An arginine juts from a helix of the target, an actinomycete DNA-binding transcriptional regulator of the MarR family, with an asparagine beside it and another arginine a turn away. Elsewhere in the site, a second helix offers a strip of mostly nonpolar side chains edged by more arginines. The binder is a 64-residue minibinder with two helices. All structures and outcomes here are computed predictions, and none is a laboratory measurement.

Target sequence: MVEQWRHERPDLDPSSMAVFARLTRAHLAASRAIAATLGRHGLNRGEFDVLASLRRSSAPYRLSPGDLARALVLSPAAMTNRLQRLEERGLVVRRPDPADGRFGVVELSGQGRALVDAAVTDHVATLDRLLDDVPEADRAGFTDVLAAVERTATGPE

Starting binder sequence: SDAETRQSLADAKNDFEATLQEIYDDGDGDDLENDEQSKADYEADLQAAQDQYNYNLMMILDFR

Computed backbone of the complex, before any changes:
Amino acid sequence: MVEQWRHERPDLDPSSMAVFARLTRAHLAASRAIAATLGRHGLNRGEFDVLASLRRSSAPYRLSPGDLARALVLSPAAMTNRLQRLEERGLVVRRPDPADGRFGVVELSGQGRALVDAAVTDHVATLDRLLDDVPEADRAGFTDVLAAVERTATGPE
Amino acid sequence: SDAETRQSLADAKNDFEATLQEIYDDGDGDDLENDEQSKADYEADLQAAQDQYNYNLMMILDFR
Repeated sequence: MVEQWRHERPDLDPSSMAVFARLTRAHLAASRAIAATLGRHGLNRGEFDVLASLRRSSAPYRLSPGDLARALVLSPAAMTNRLQRLEERGLVVRRPDPADGRFGVVELSGQGRALVDAAVTDHVATLDRLLDDVPEADRAGFTDVLAAVERTATGPE
Repeated sequence: SDAETRQSLADAKNDFEATLQEIYDDGDGDDLENDEQSKADYEADLQAAQDQYNYNLMMILDFR
């Protein structure tokens, strides 16, 4: 593709296309590795996101369904259904919330805590392996480059 | 290479299918046809998944 563009439009520099193609390929490859890791724990990404959000909220690991929906950018109806499935699996439980009489709060169960702690451990190990060939000295620069692209793409209109 | 391209296309397809499955699972158990906001949110999620897949294909095929 880059070589084809050099042939057909020698007036253009297609090097920017190559950068973003590499970014897309790397993202998809990393996503596959992460999904495989979570899959070994019987979790998809959305299930892991809920359990991880509860786990990092500090003991007693409780959040309202509304807080979860906002944090994970999911509609209230979709979050309710996801929470129902997690509850049916014994990974979360509902607790009364005196301030919210409709739905209460969602709490990580003992089984859910054990599962997410194991999954988070493996998730971090997977991310570490994906960076094995990236010198430590280059990692901050890489993060800075990505942040700069993000700022330009999402900056003030 | 052809092998890297085939792997990237497979990765894009798997990502799309996994995203669709999560959207379907999150939509199961509600009456989407009787709640206009829930239906709109569900359809927006489907469109976003399609847009991401189309973008991924464009980037993979343009780089070959």

In the starting model, the binder's first helix runs across the site. Its T5 and S8 meet target R25, its D11 and D15 lie against target L28, and its E22 reaches target N44 and G46. At the end of that helix, binder D25 and D26 engage the target patch around N81, R82 and R85. The second helix sets binder D41 against target S75, and binder N56 and M59 along the nonpolar strip. Each variant is compared with the baseline, meaning the best design so far, and every edit is in the binder.

D26G is predicted to be strongly deleterious. In the baseline, binder D26 forms salt bridges with target R82 and R85, rests against A78 and R82, and hydrogen-bonds to N81 through its backbone. The glycine variant yields no reliable model of the complex, so its contacts are unknown. Glycine removes the negative charge and tends to loosen a helix, and either effect could contribute.

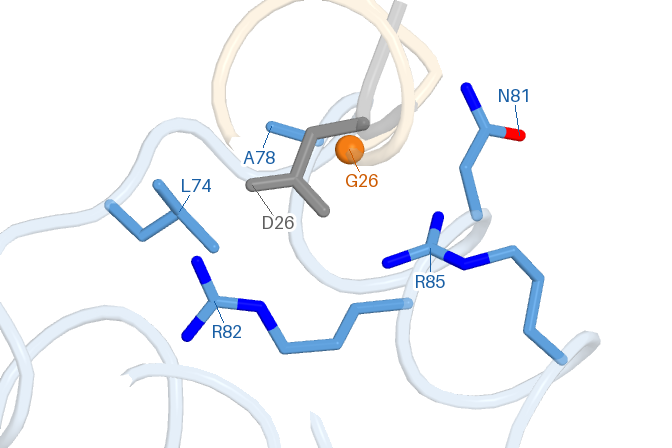
D26G is shown near target A78, N81, R82 and R85, with the variant laid onto the earlier pose, the old side chain in gray, the new residue in orange and the target's residues in blue. Throughout, dashed lines are the polar contacts of just the one model drawn; only those that persist from model to model count as bonds in the text.

D11E also comes out as strongly deleterious in the prediction. Binder D11, in the first helix, leans on target L28 and pairs with the charge of target R32. With glutamate, the binder cannot be placed with confidence. The edit keeps the charge and adds only a methylene group, which suggests that the exact placement of the carboxylate matters.

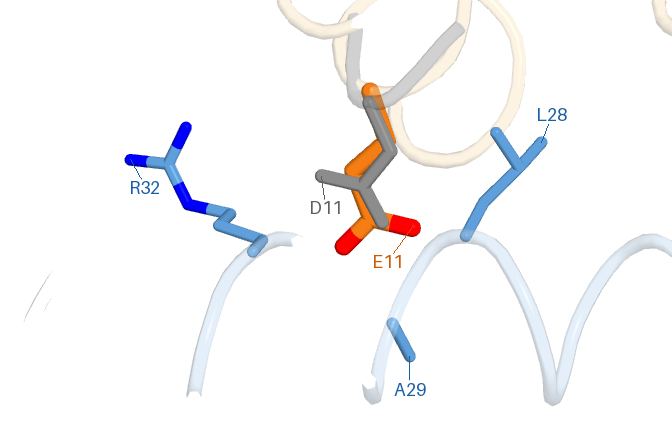
The D11E edit is shown with target L28, A29 and R32.

For N56T, the predicted effect is deleterious. Binder N56 lies in the second helix against target T24 and L28, and the variant has no dependable bound structure to compare. Threonine is shorter, branches next to the backbone and is a modest helix former, so it may fit this spot less well.

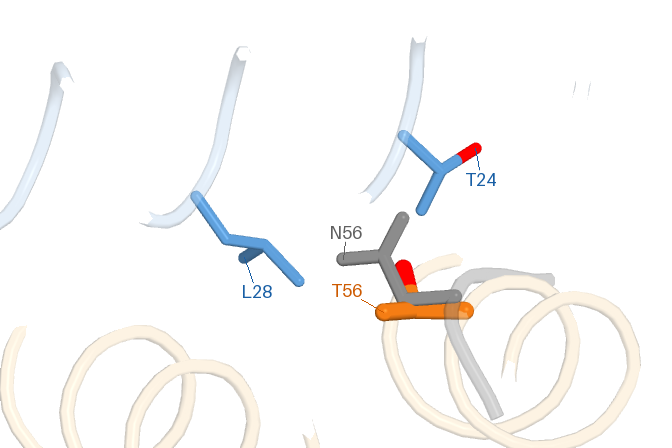
Target T24 and L28 appear beside the N56T edit.

G27Y is predicted to be beneficial. Binder G27, at the end of the first helix, only grazes target N81. Tyrosine lays its ring against target A78 and forms a hydrogen bond with target S75. A small alanine leaves room for a flat ring, and a serine suits a polar partner, so the gain plausibly comes from using surface that glycine cannot reach. The edit is carried forward into the baseline.

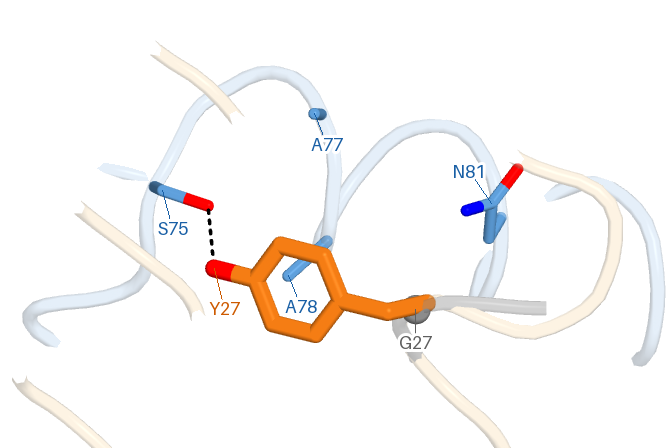
G27Y is drawn with target S75, A77, A78 and N81.

The prediction for R64H is neutral. Binder R64, the C-terminal residue, makes a backbone-to-backbone hydrogen bond with target M1, whereas histidine just brushes target W5. Elsewhere, binder E4 gains a salt bridge with target R22. These changes may offset one another, or the tail may contribute little. The baseline keeps R64.

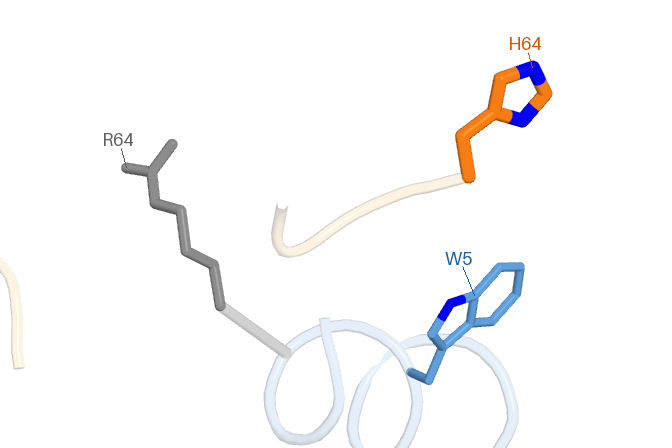
R64H is shown near target W5, with the old binder laid onto the new pose.

I60L is likewise predicted to be neutral. In the second helix, binder I60 hydrogen-bonds to target R25 through its backbone. Leucine instead sits against target T24 and R25, while binder M59 loses touch with target A21. Exchanging these equally sized nonpolar side chains seems to trade contacts without net gain, and I60 stays.

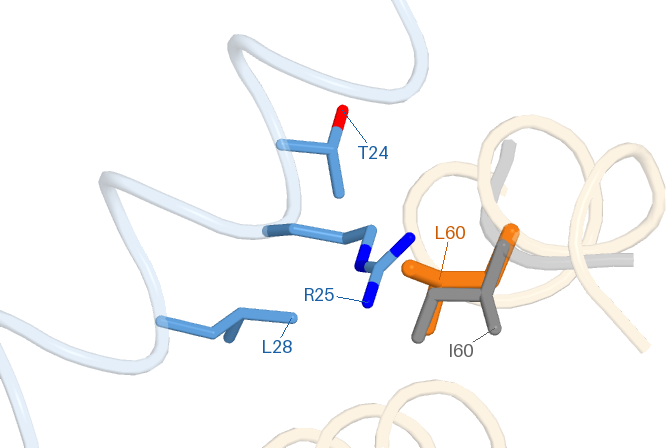
The I60L edit appears with target T24, R25 and L28.

Y27L has a deleterious predicted effect. Leucine gives up the tyrosine's hydrogen bond to target S75 and its contact with target A78, keeping only a glancing touch on target N81. Binder D30 also loses its hydrogen bond to N81, although binder D26 gains contact with target R82. Nonpolar bulk alone apparently cannot replace a long ring with a polar tip.

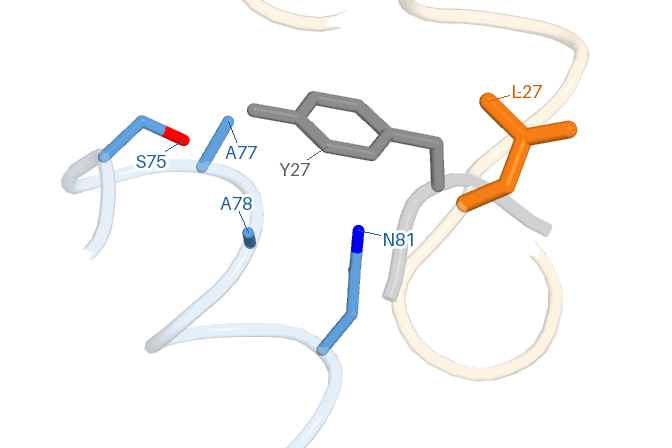
Target S75, A77, A78 and N81 are drawn around Y27L.

D26L is predicted to be severely deleterious. Binder D26 still bridges to target R82 and R85 in the baseline, and no trustworthy complex emerges with leucine. Leucine resembles aspartate in its branching and is comfortable in a helix, but it carries no charge. Read alongside D26G, this points to the lost salt bridges more than to helix flexibility.

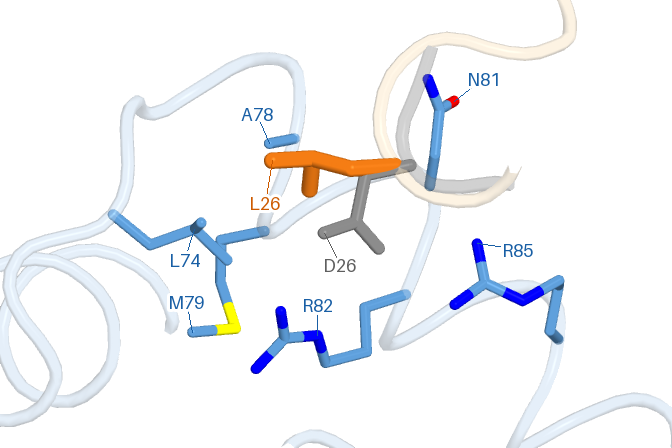
The D26L variant is laid onto the earlier pose, near target L74, A78, N81, R82 and R85.

With D15Y, the prediction is beneficial. Binder D15, midway along the first helix, touches only target L28, which sets a charged group beside a nonpolar one. Tyrosine keeps that contact, extends to target S31 and hydrogen-bonds to target R45. The ring is probably a better neighbor for leucine, and the longer side chain can reach polar groups beyond it. The baseline now carries D15Y/G27Y.

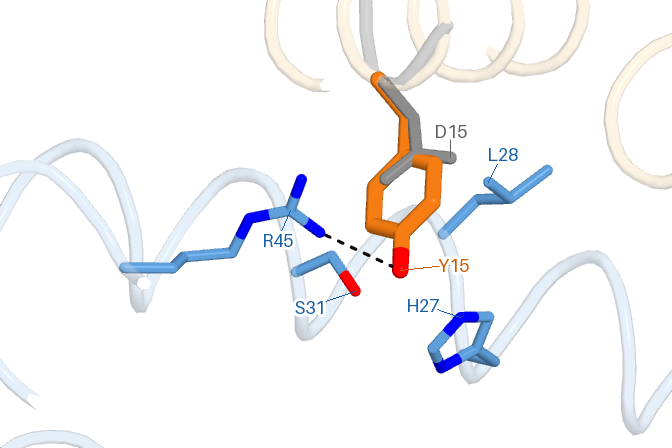
D15Y is shown with target H27, L28, S31 and R45.

D41T is computed to be deleterious. Binder D41, in the second helix, lies against target S75, and threonine does the same, so the contacts do not explain the result. Losing the negative charge, or placing a beta-branched residue in a helix, may be responsible.

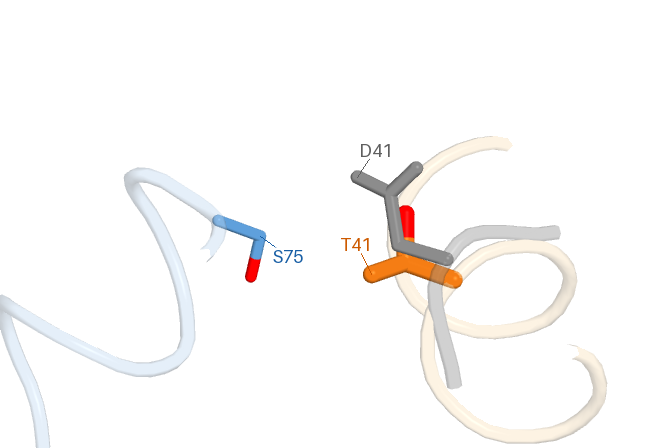
The D41T edit is drawn beside target S75.

A strongly deleterious effect is predicted for Y27E. Glutamate loses the tyrosine's contacts with target S75 and A78 and scarcely reaches target N81. Farther off, the backbone hydrogen bond from binder I60 to target R25 disappears. The new carboxylate finds no salt bridge and joins a stretch that already holds binder D25, D26, D28 and D30, so crowding of like charges may add to the cost of losing the ring.

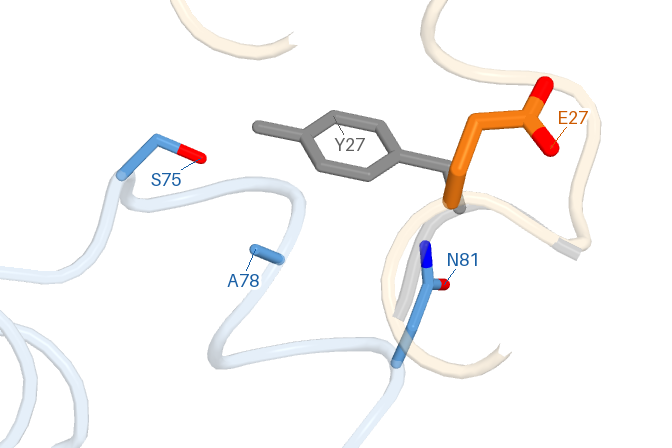
Y27E appears with target S75, A78 and N81.

Y27Q is predicted to be deleterious. Glutamine only skims target A78 and N81 and lacks the tyrosine's hydrogen bond to target S75. Binder D26 gains contact with target R82, which does not make up the difference. Nonpolar, acidic and neutral polar replacements all fall short here, suggesting that the position benefits from the combined shape and reach of tyrosine.

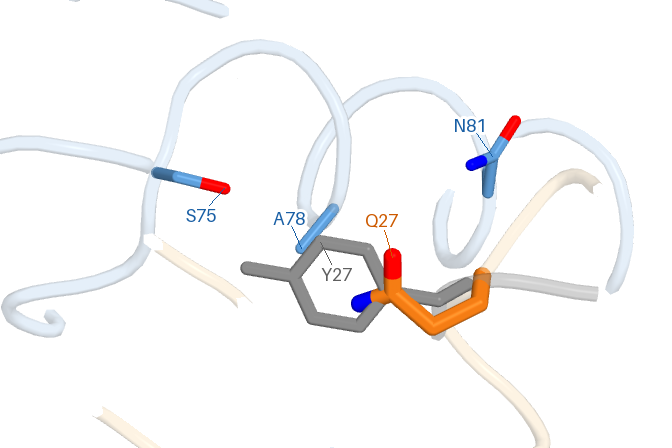
Target S75, A78 and N81 are shown around Y27Q.

For D11T, the computed outcome is strongly deleterious. In the baseline, binder D11 touches target L28 and R32 and forms a salt bridge with the arginine. Threonine cannot supply that charge, and the variant's placement on the target is uncertain. Together with D11E, the result implies that this position needs both a negative charge and a short side chain.

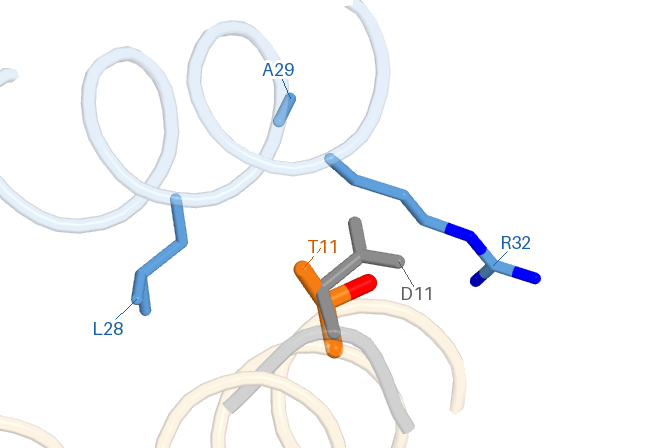
D11T is drawn with target L28, A29 and R32.

M59Q comes out as deleterious in the prediction. Near the end of the second helix, binder M59 nestles against target F20, A21 and T24. Glutamine keeps F20 and T24 but loses A21. It has about the length of methionine, so the likely problem is a polar amide on a largely nonpolar patch, with no hydrogen bond to the target to repay the loss of water.

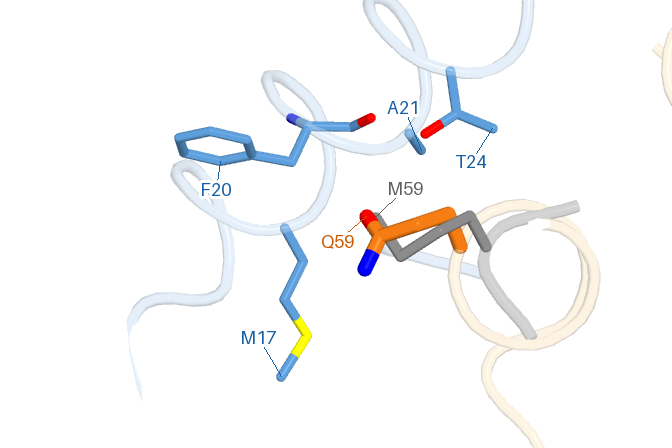
The M59Q edit is shown near target M17, F20, A21 and T24.

D26W is predicted to be highly deleterious. It removes the carboxylate that pairs with target R82 and R85, and no convincing bound arrangement is found. The large indole may also crowd the surface around target A78. However, glycine and leucine fare very poorly too, so the missing charge is the simplest shared explanation.

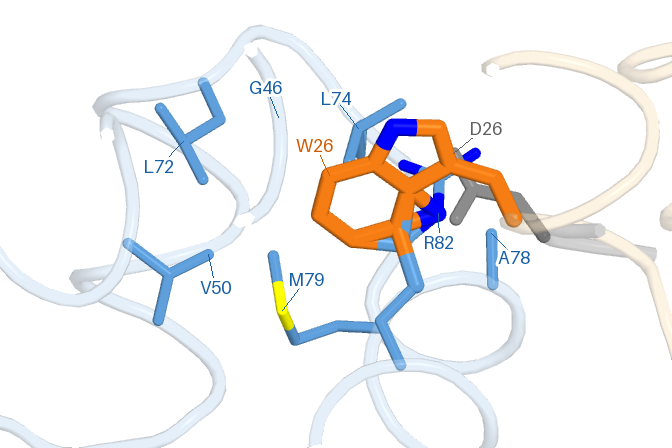
D26W appears with target G46, V50, L72, L74, A78, M79 and R82.

The predicted effect of D30Y is beneficial. Binder D30, in the loop between the helices, hydrogen-bonds to target N81. Tyrosine retains a hydrogen bond to N81, adds one to the backbone of target A77, and lies against both residues. The backbone of binder D28 also gains a hydrogen bond to N81. The ring probably seats the loop more snugly while preserving its polar link, and the edit joins the baseline.

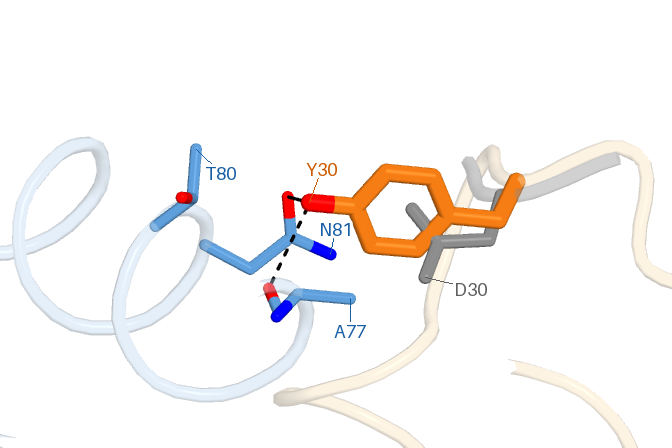
D30Y is shown with target A77, T80 and N81.

The best design overall is D15Y/G27Y/D30Y, which is predicted to bind far better than the starting design and has a confidently modelled interface.

Final binder sequence: SDAETRQSLADAKNYFEATLQEIYDDYDGYDLENDEQSKADYEADLQAAQDQYNYNLMMILDFR

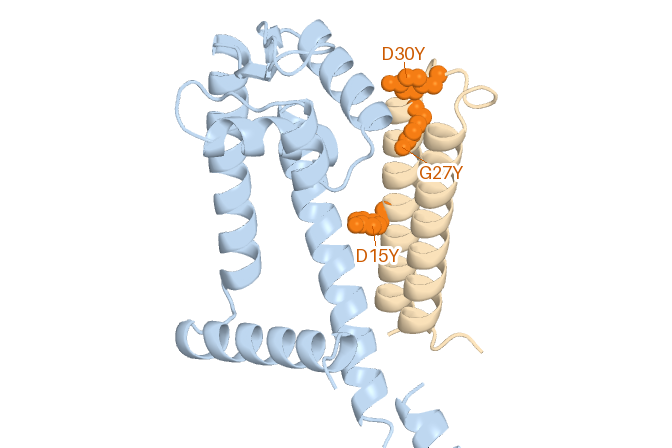
The whole final complex is shown with the target in pale blue, the binder in pale orange and the side chains that differ from the start as orange spheres.

Against this target, the predictions favor aspartates placed directly opposite arginines: binder D11 at target R32, and binder D26 at target R82 and R85. Every replacement tried at these positions is strongly deleterious in the models, including glutamate at position 11.

Around those anchors, the predictions favor tyrosines that cover nonpolar surface and can also reach polar groups. Binder Y27 engages target S75 and A78, and binder Y30 engages target A77 and N81. Binder Y15 covers target L28 and S31; its hydrogen bond to target R45 is absent from the final model, so packing looks like its steadier contribution. On the binder's second helix, methionine is preferred to glutamine at position 59, facing target F20 and T24, and D41 and N56 are each preferred to threonine. Binder E22 and D25 also hydrogen-bond to the target, but no variant tests them, while I60L and R64H make little predicted difference.

The models argue against removing or lengthening the anchoring aspartates, making position 59 polar, and trading the ring at position 27 for a smaller, nonaromatic side chain. They also caution against adding an acid simply because the target is rich in arginine, when that acid has no positive partner within reach.